A phenylalanine on one strand of the bleomycin resistance protein from Balneolaceae is the landmark of this binding site. Side chains from a 93-residue minibinder gather around its ring, while others reach neighboring aromatic, polar and positively charged residues. No binding was measured here: every structure and outcome comes from a structure prediction model.

Target sequence: MISFKMAGPVLASLNILDSVQFYEDKLGFRRTFCDEGYGIVVRNGIPIHFWHCDDKIFPENTSCYIYLNKGVDELFEEYEPHGVIHPNSTLEDHPWGMREFAILDNFGNLIRFGQNL

Starting binder: SEEEEVRRLKALLARVIEKLAGQYTTEEAAELPDDEFIQIIADAFRELDPNVEVITFSIRGYYLAMWVFPGTDAIEAVSANQVRELIKEYHAQ

The two are predicted to dock like this:
Amino acid sequence: MISFKMAGPVLASLNILDSVQFYEDKLGFRRTFCDEGYGIVVRNGIPIHFWHCDDKIFPENTSCYIYLNKGVDELFEEYEPHGVIHPNSTLEDHPWGMREFAILDNFGNLIRFGQNL
Amino acid sequence: SEEEEVRRLKALLARVIEKLAGQYTTEEAAELPDDEFIQIIADAFRELDPNVEVITFSIRGYYLAMWVFPGTDAIEAVSANQVRELIKEYHAQ
């Protein structure tokens, strides 16, 4: 029997400390590892990793989706004042059965947050 | 609470450092290859608390252990080099 445990997205970063600081200050994550070449932040059981790159094409073309059990409206209200909400992906209901929004981080990685309707 | 979960995870790391400092000098820990040492670290976690879940991995020259207690949300991580530094600090006390 196959039993998946979890997934940990690995996002790209031009500066690991800046990414870790952004996720702490703007997105409510807590750092657990931070060095020049790699970083890990955690919130609500979800680890997000960062690898160091030299080209913004990588973070600008990297994305992940985080599913919420509850609280997508509350999360949006938390993030909106920080100016991180993607201008074309504000909080709304979609035909595929999700209530979702997206953020852009400081290097252009995109994170979507979604909750089943 | 998350604060209690993090405290529990960090307390286990402190016990791992004490155990490993009793087994290795600063120089011995520095000389172990990263791939061997990260497994020694993971084994120490498992020996000290059989309920902990530990994974190890390497990426871009880092050798890392992540550990968590089942049924909790907090996750902690440490590198082989960080453990070497903690052993060194332990011996310097």

That phenylalanine is the target's F33, met by binder residues Y62, L64, S79 and Q82. Elsewhere, the binder's E53 and E76 form salt bridges with target K5 and R30, respectively. Every edit below is made in the binder, and each variant is built on the current lead, the best design up to that point.

Binding is evaluated for I59E, which is predicted to neither help nor hurt. On the binder's first strand, isoleucine rests against target Y38, and glutamate does too, perhaps through the carbon portion of its side chain. The starting design remains the current lead.

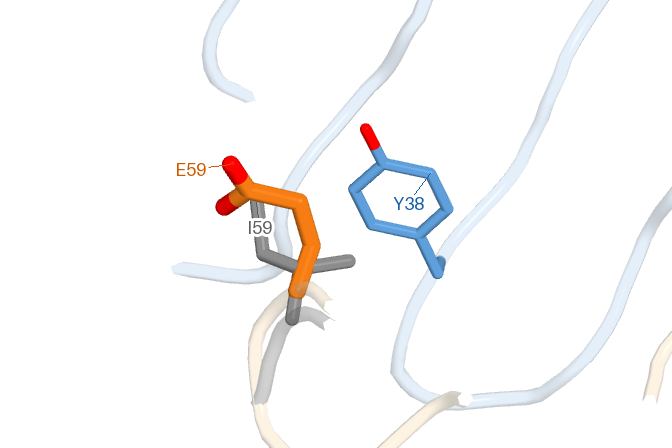
I59E beside target Y38, with the old side chain gray, the new one orange and the target blue. Throughout, dashed lines are the polar contacts of just the one model drawn; a bond that most other predictions lack is treated as absent in the text.

In our computational screen, E2Y+L32M+M66E+P70K is predicted to weaken binding sharply. Y2 gains a hydrogen bond to target R30, but the binder shifts and its D73 lets go of target N44 and G45. On the second strand, M66 lay against target P47, whereas E66 only grazes I40 and H49. A charge in this greasy patch is a plausible culprit, though the edit is not tested alone.

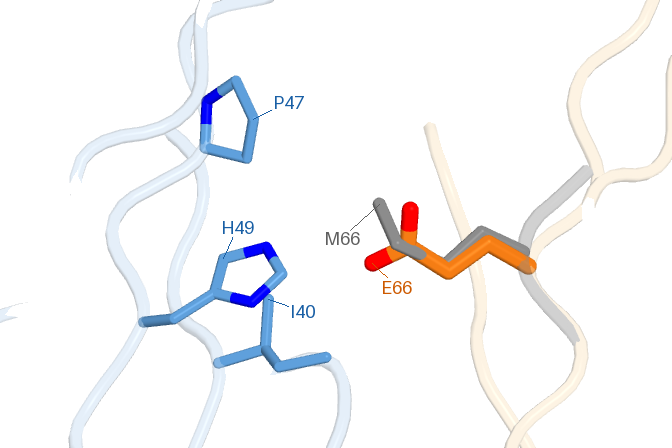
M66E with target I40, P47 and H49.

Introduce E2I+L48V+A65L+W67F and what you get is essentially no shift in predicted binding. In the first helix, I2 settles against target R30, which glutamate only brushed. The other edited positions have no lasting target contact, and none of the edits is kept.

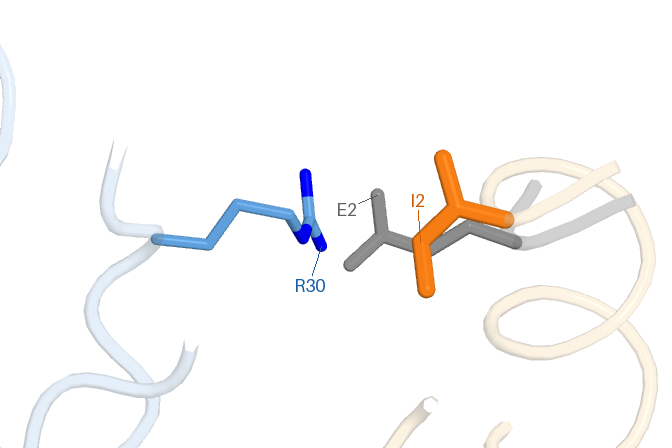
E2I next to target R30.

A74I, compared with the current lead, produces looser modelled binding. This loop alanine had no stable partner. Isoleucine just reaches target R30, while the binder's adjacent I75 loses target P47, suggesting that the added bulk disturbs how the loop sits.

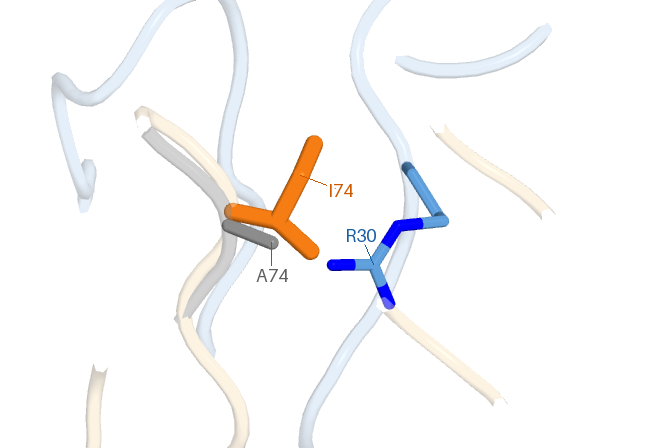
A74I near target R30.

Binding is evaluated for A14P, which makes little predicted difference. Neither residue engages the target from this spot in the first helix. Proline often strains helices, and binder E76 does lose its hydrogen bond to target T32, but no clear cost follows. The current lead stands.

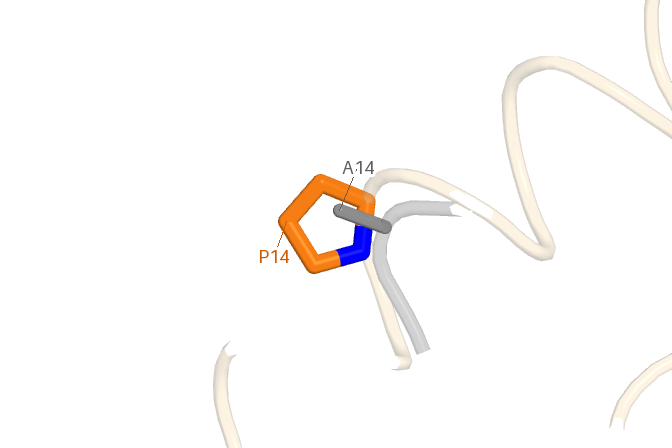
A14P, with no target residue close enough to draw.

In the screen, Q82E is predicted to leave binding about the same. Glutamine and glutamate have similar shapes, and both lean on target F33 from the fourth helix. Glutamine stays.

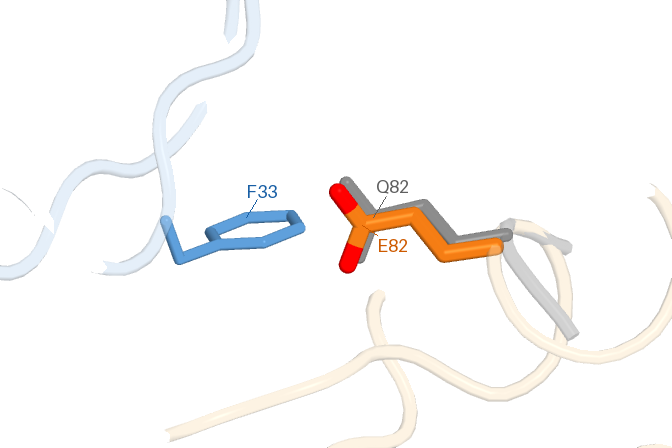
Q82E against target F33.

Introduce D73S and you get no real shift in computed binding. The loop aspartate hydrogen-bonds to target N44 and nestles against N44 and G45. Serine instead makes a backbone-to-backbone hydrogen bond with G45, which may compensate. The edit is not carried forward.

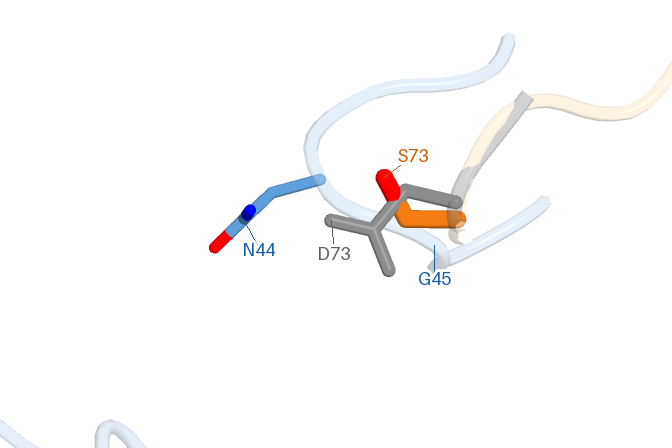
D73S with target N44 and G45.

E53L+R60G+L64W+A74Y, set against the current lead, produces far looser predicted binding. The edits remove the acid paired with target K5, strip away the side chain on target W51, enlarge the residue against target F33 and Y38, and add bulk to a loop. The model cannot place this binder reliably, so there are no new contacts to tell us which change matters.

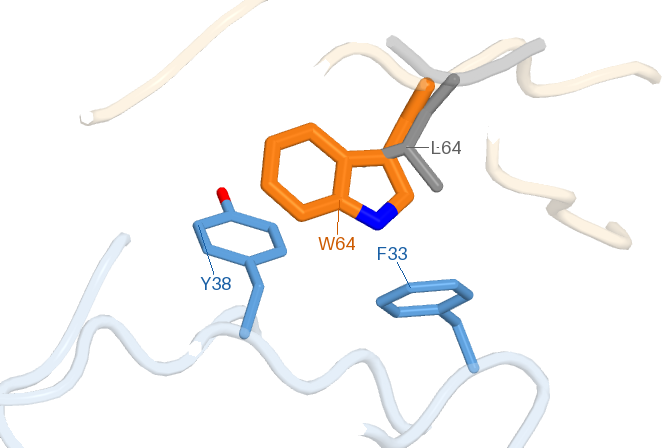
L64W with target F33 and Y38.

Binding is evaluated for L64V, which is predicted to hurt. Leucine extends from the second strand to target F33 and Y38, while valine merely skims I40. The shorter side chain apparently cannot reach the rings, and leucine stays.

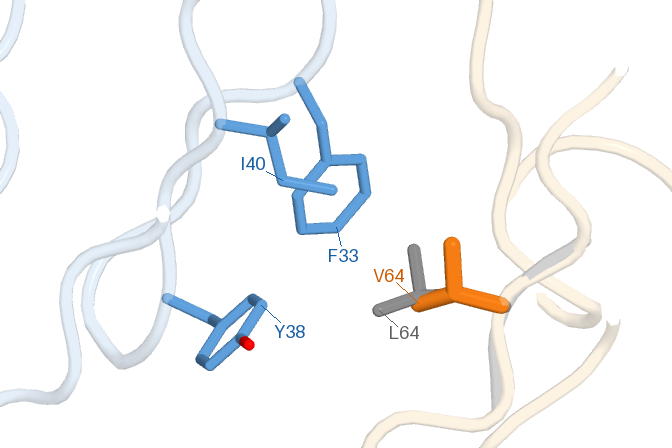
L64V among target F33, Y38 and I40.

In the screen, E53D+I59F+R60K+I75L is predicted to leave binding roughly unchanged. D53 preserves the salt bridge to target K5. F59 keeps target Y38 and adds W51, which K60 touches more faintly than arginine did. L75 holds target P47 and gains a backbone hydrogen bond to R30, but gives up M6 and V42. Gains and losses may cancel, and the starting design is still the current lead.

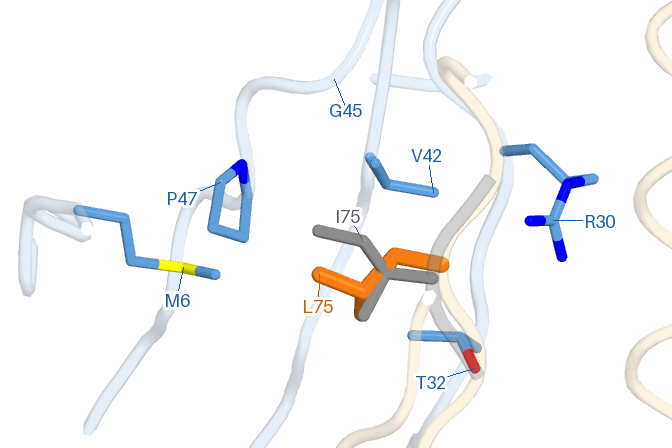
I75L with target M6, R30, T32, V42, G45 and P47.

Introduce A77H and what you get is an improvement in predicted binding. On the third strand, alanine offered target T32 only a backbone hydrogen bond. Histidine hydrogen-bonds to T32 and fits against both T32 and I40, while some packing elsewhere rearranges. A flat ring with polar nitrogens seems well suited to a spot where a hydroxyl lies beside a hydrocarbon. This variant becomes the current lead.

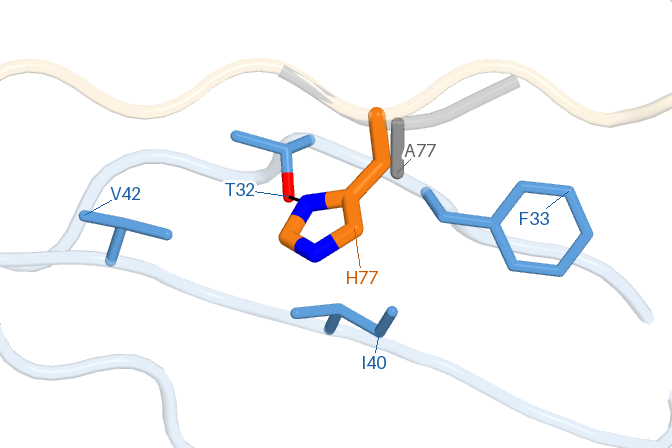
A77H with target T32, F33, I40 and V42.

I38V+Q39K+I59A+W67Y, compared with that lead, produces tighter modelled binding. Of these positions only 59 consistently meets the target, and alanine sits on target Y38 as isoleucine did. Binder I55 also comes to rest on target K5, but the contacts do not clearly explain the gain. All four edits join the current lead.

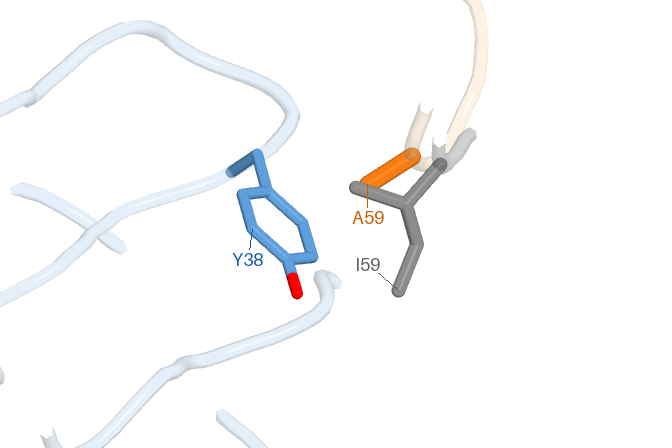
I59A beside target Y38.

Binding is evaluated for E2I+A14E+H77A+A80V, which is predicted to hurt badly. Back as alanine, position 77 still touches target T32 and bonds to it through the backbone, but no longer reaches I40. The other new residues make no sustained target contact. Losing the histidine ring is the likeliest cause, given its earlier benefit alone, although the accompanying edits may contribute.

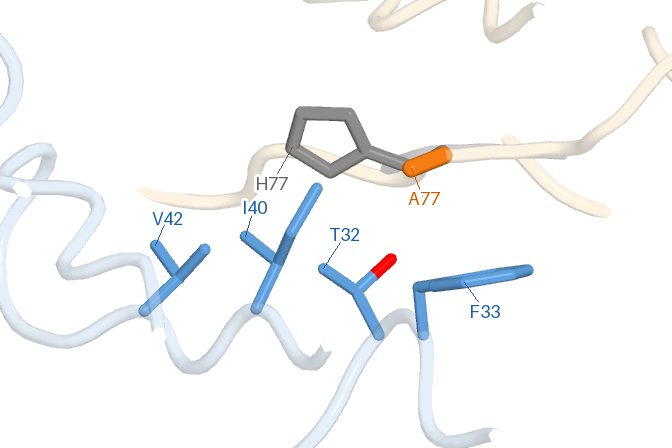
H77A with target T32, F33, I40 and V42.

In the screen, E2W+V6I+E76R+H77G is predicted to weaken binding greatly. E76R replaces the salt bridge to target R30 with a like charge, and G77 is left with just a backbone hydrogen bond to target T32. W2 picks up R30 as position 6 loses it, and binder D73 releases target N44. Damage along the third strand is a reasonable explanation, but no single edit is isolated.

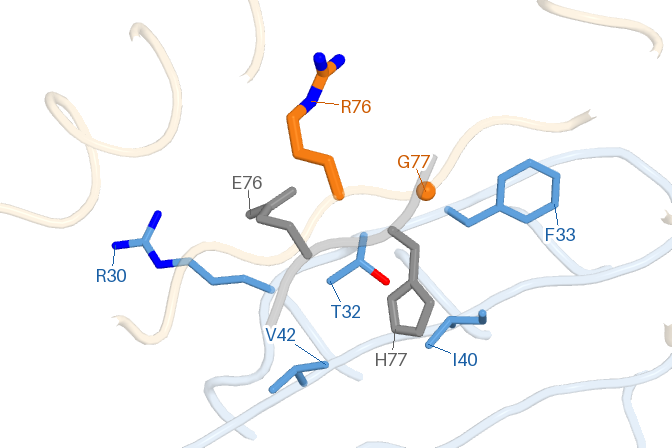
H77G and E76R with target R30, T32, F33, I40 and V42.

Introduce R15K+F45L+E53D+I55D and you get better predicted binding. On the first strand, D53 maintains the salt bridge to target K5, and D55 forms another where isoleucine simply lay against the lysine. Positions 15 and 45 have no regular target partner. Flanking the positive charge with acids probably helps, though the credit belongs to the group, which is carried into the current lead.

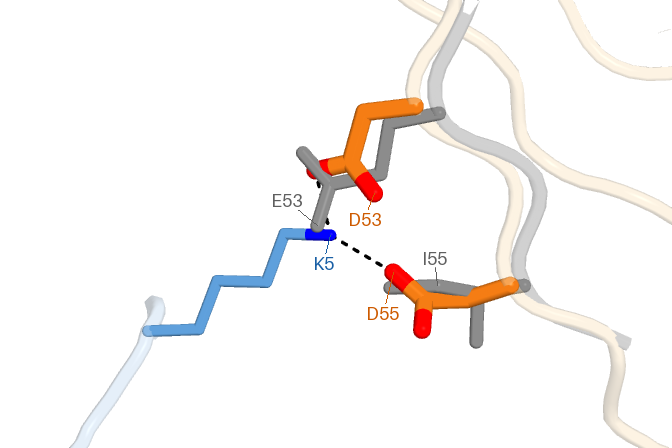
E53D and I55D with target K5.

D55Y+A59I+R60L+D73A, compared with the current lead, produces much looser computed binding. It removes an acid paired with target K5, the arginine lying on target Y38 and W51, and the aspartate that hydrogen-bonds to target N44, while restoring isoleucine at 59. The lost polar interactions may matter, but the binder's placement is too uncertain to say. The variant is dropped.

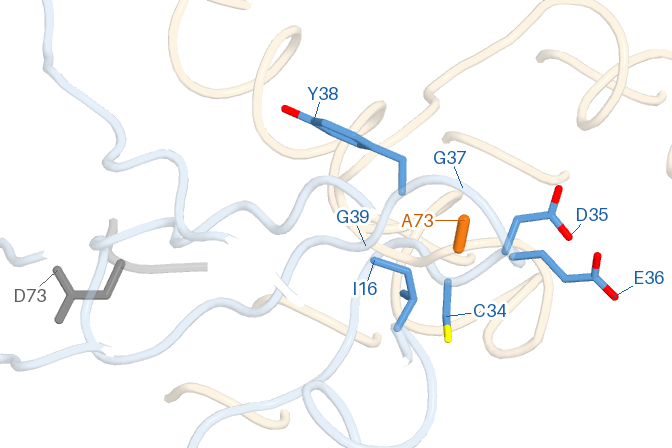
D73A, with the variant laid onto the earlier design's pose and target I16 and C34 through G39 drawn.

The best design overall therefore carries R15K+I38V+Q39K+F45L+E53D+I55D+I59A+W67Y+A77H. It is predicted to bind far better than the start, with a confidently modelled interface.

Final binder: SEEEEVRRLKALLAKVIEKLAGQYTTEEAAELPDDEFVKIIADALRELDPNVDVDTFSARGYYLAMYVFPGTDAIEHVSANQVRELIKEYHAQ

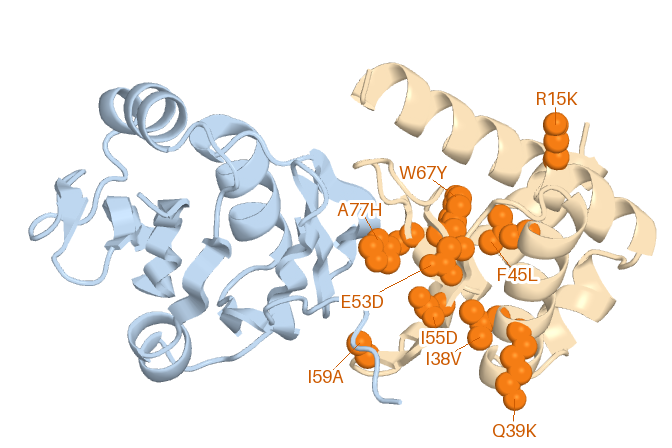
The final complex, with the target pale blue, the binder pale orange and side chains that differ from the start as orange spheres.

So what does this target want? The predictions favor a binder that surrounds target F33, using leucine rather than valine at 64 alongside S79, Q82 and Y62. That tyrosine, never edited, also hydrogen-bonds to target D35 and the backbone of G37. The clearest individual gain is histidine at 77, spanning target T32 and I40. Grouped edits point toward acids at 53 and 55 for target K5, an acid at 76 for target R30, and a nonpolar residue at 66, with binder I75 covering target V42 and P47.

Binder position 59 accepts varied side chains, 82 tolerates glutamate, and 73 tolerates serine. The predictions argue against shortening 64 or adding bulk at 74 and, less directly, against an acid at 66, a positive charge at 76, or losing the ring at 77.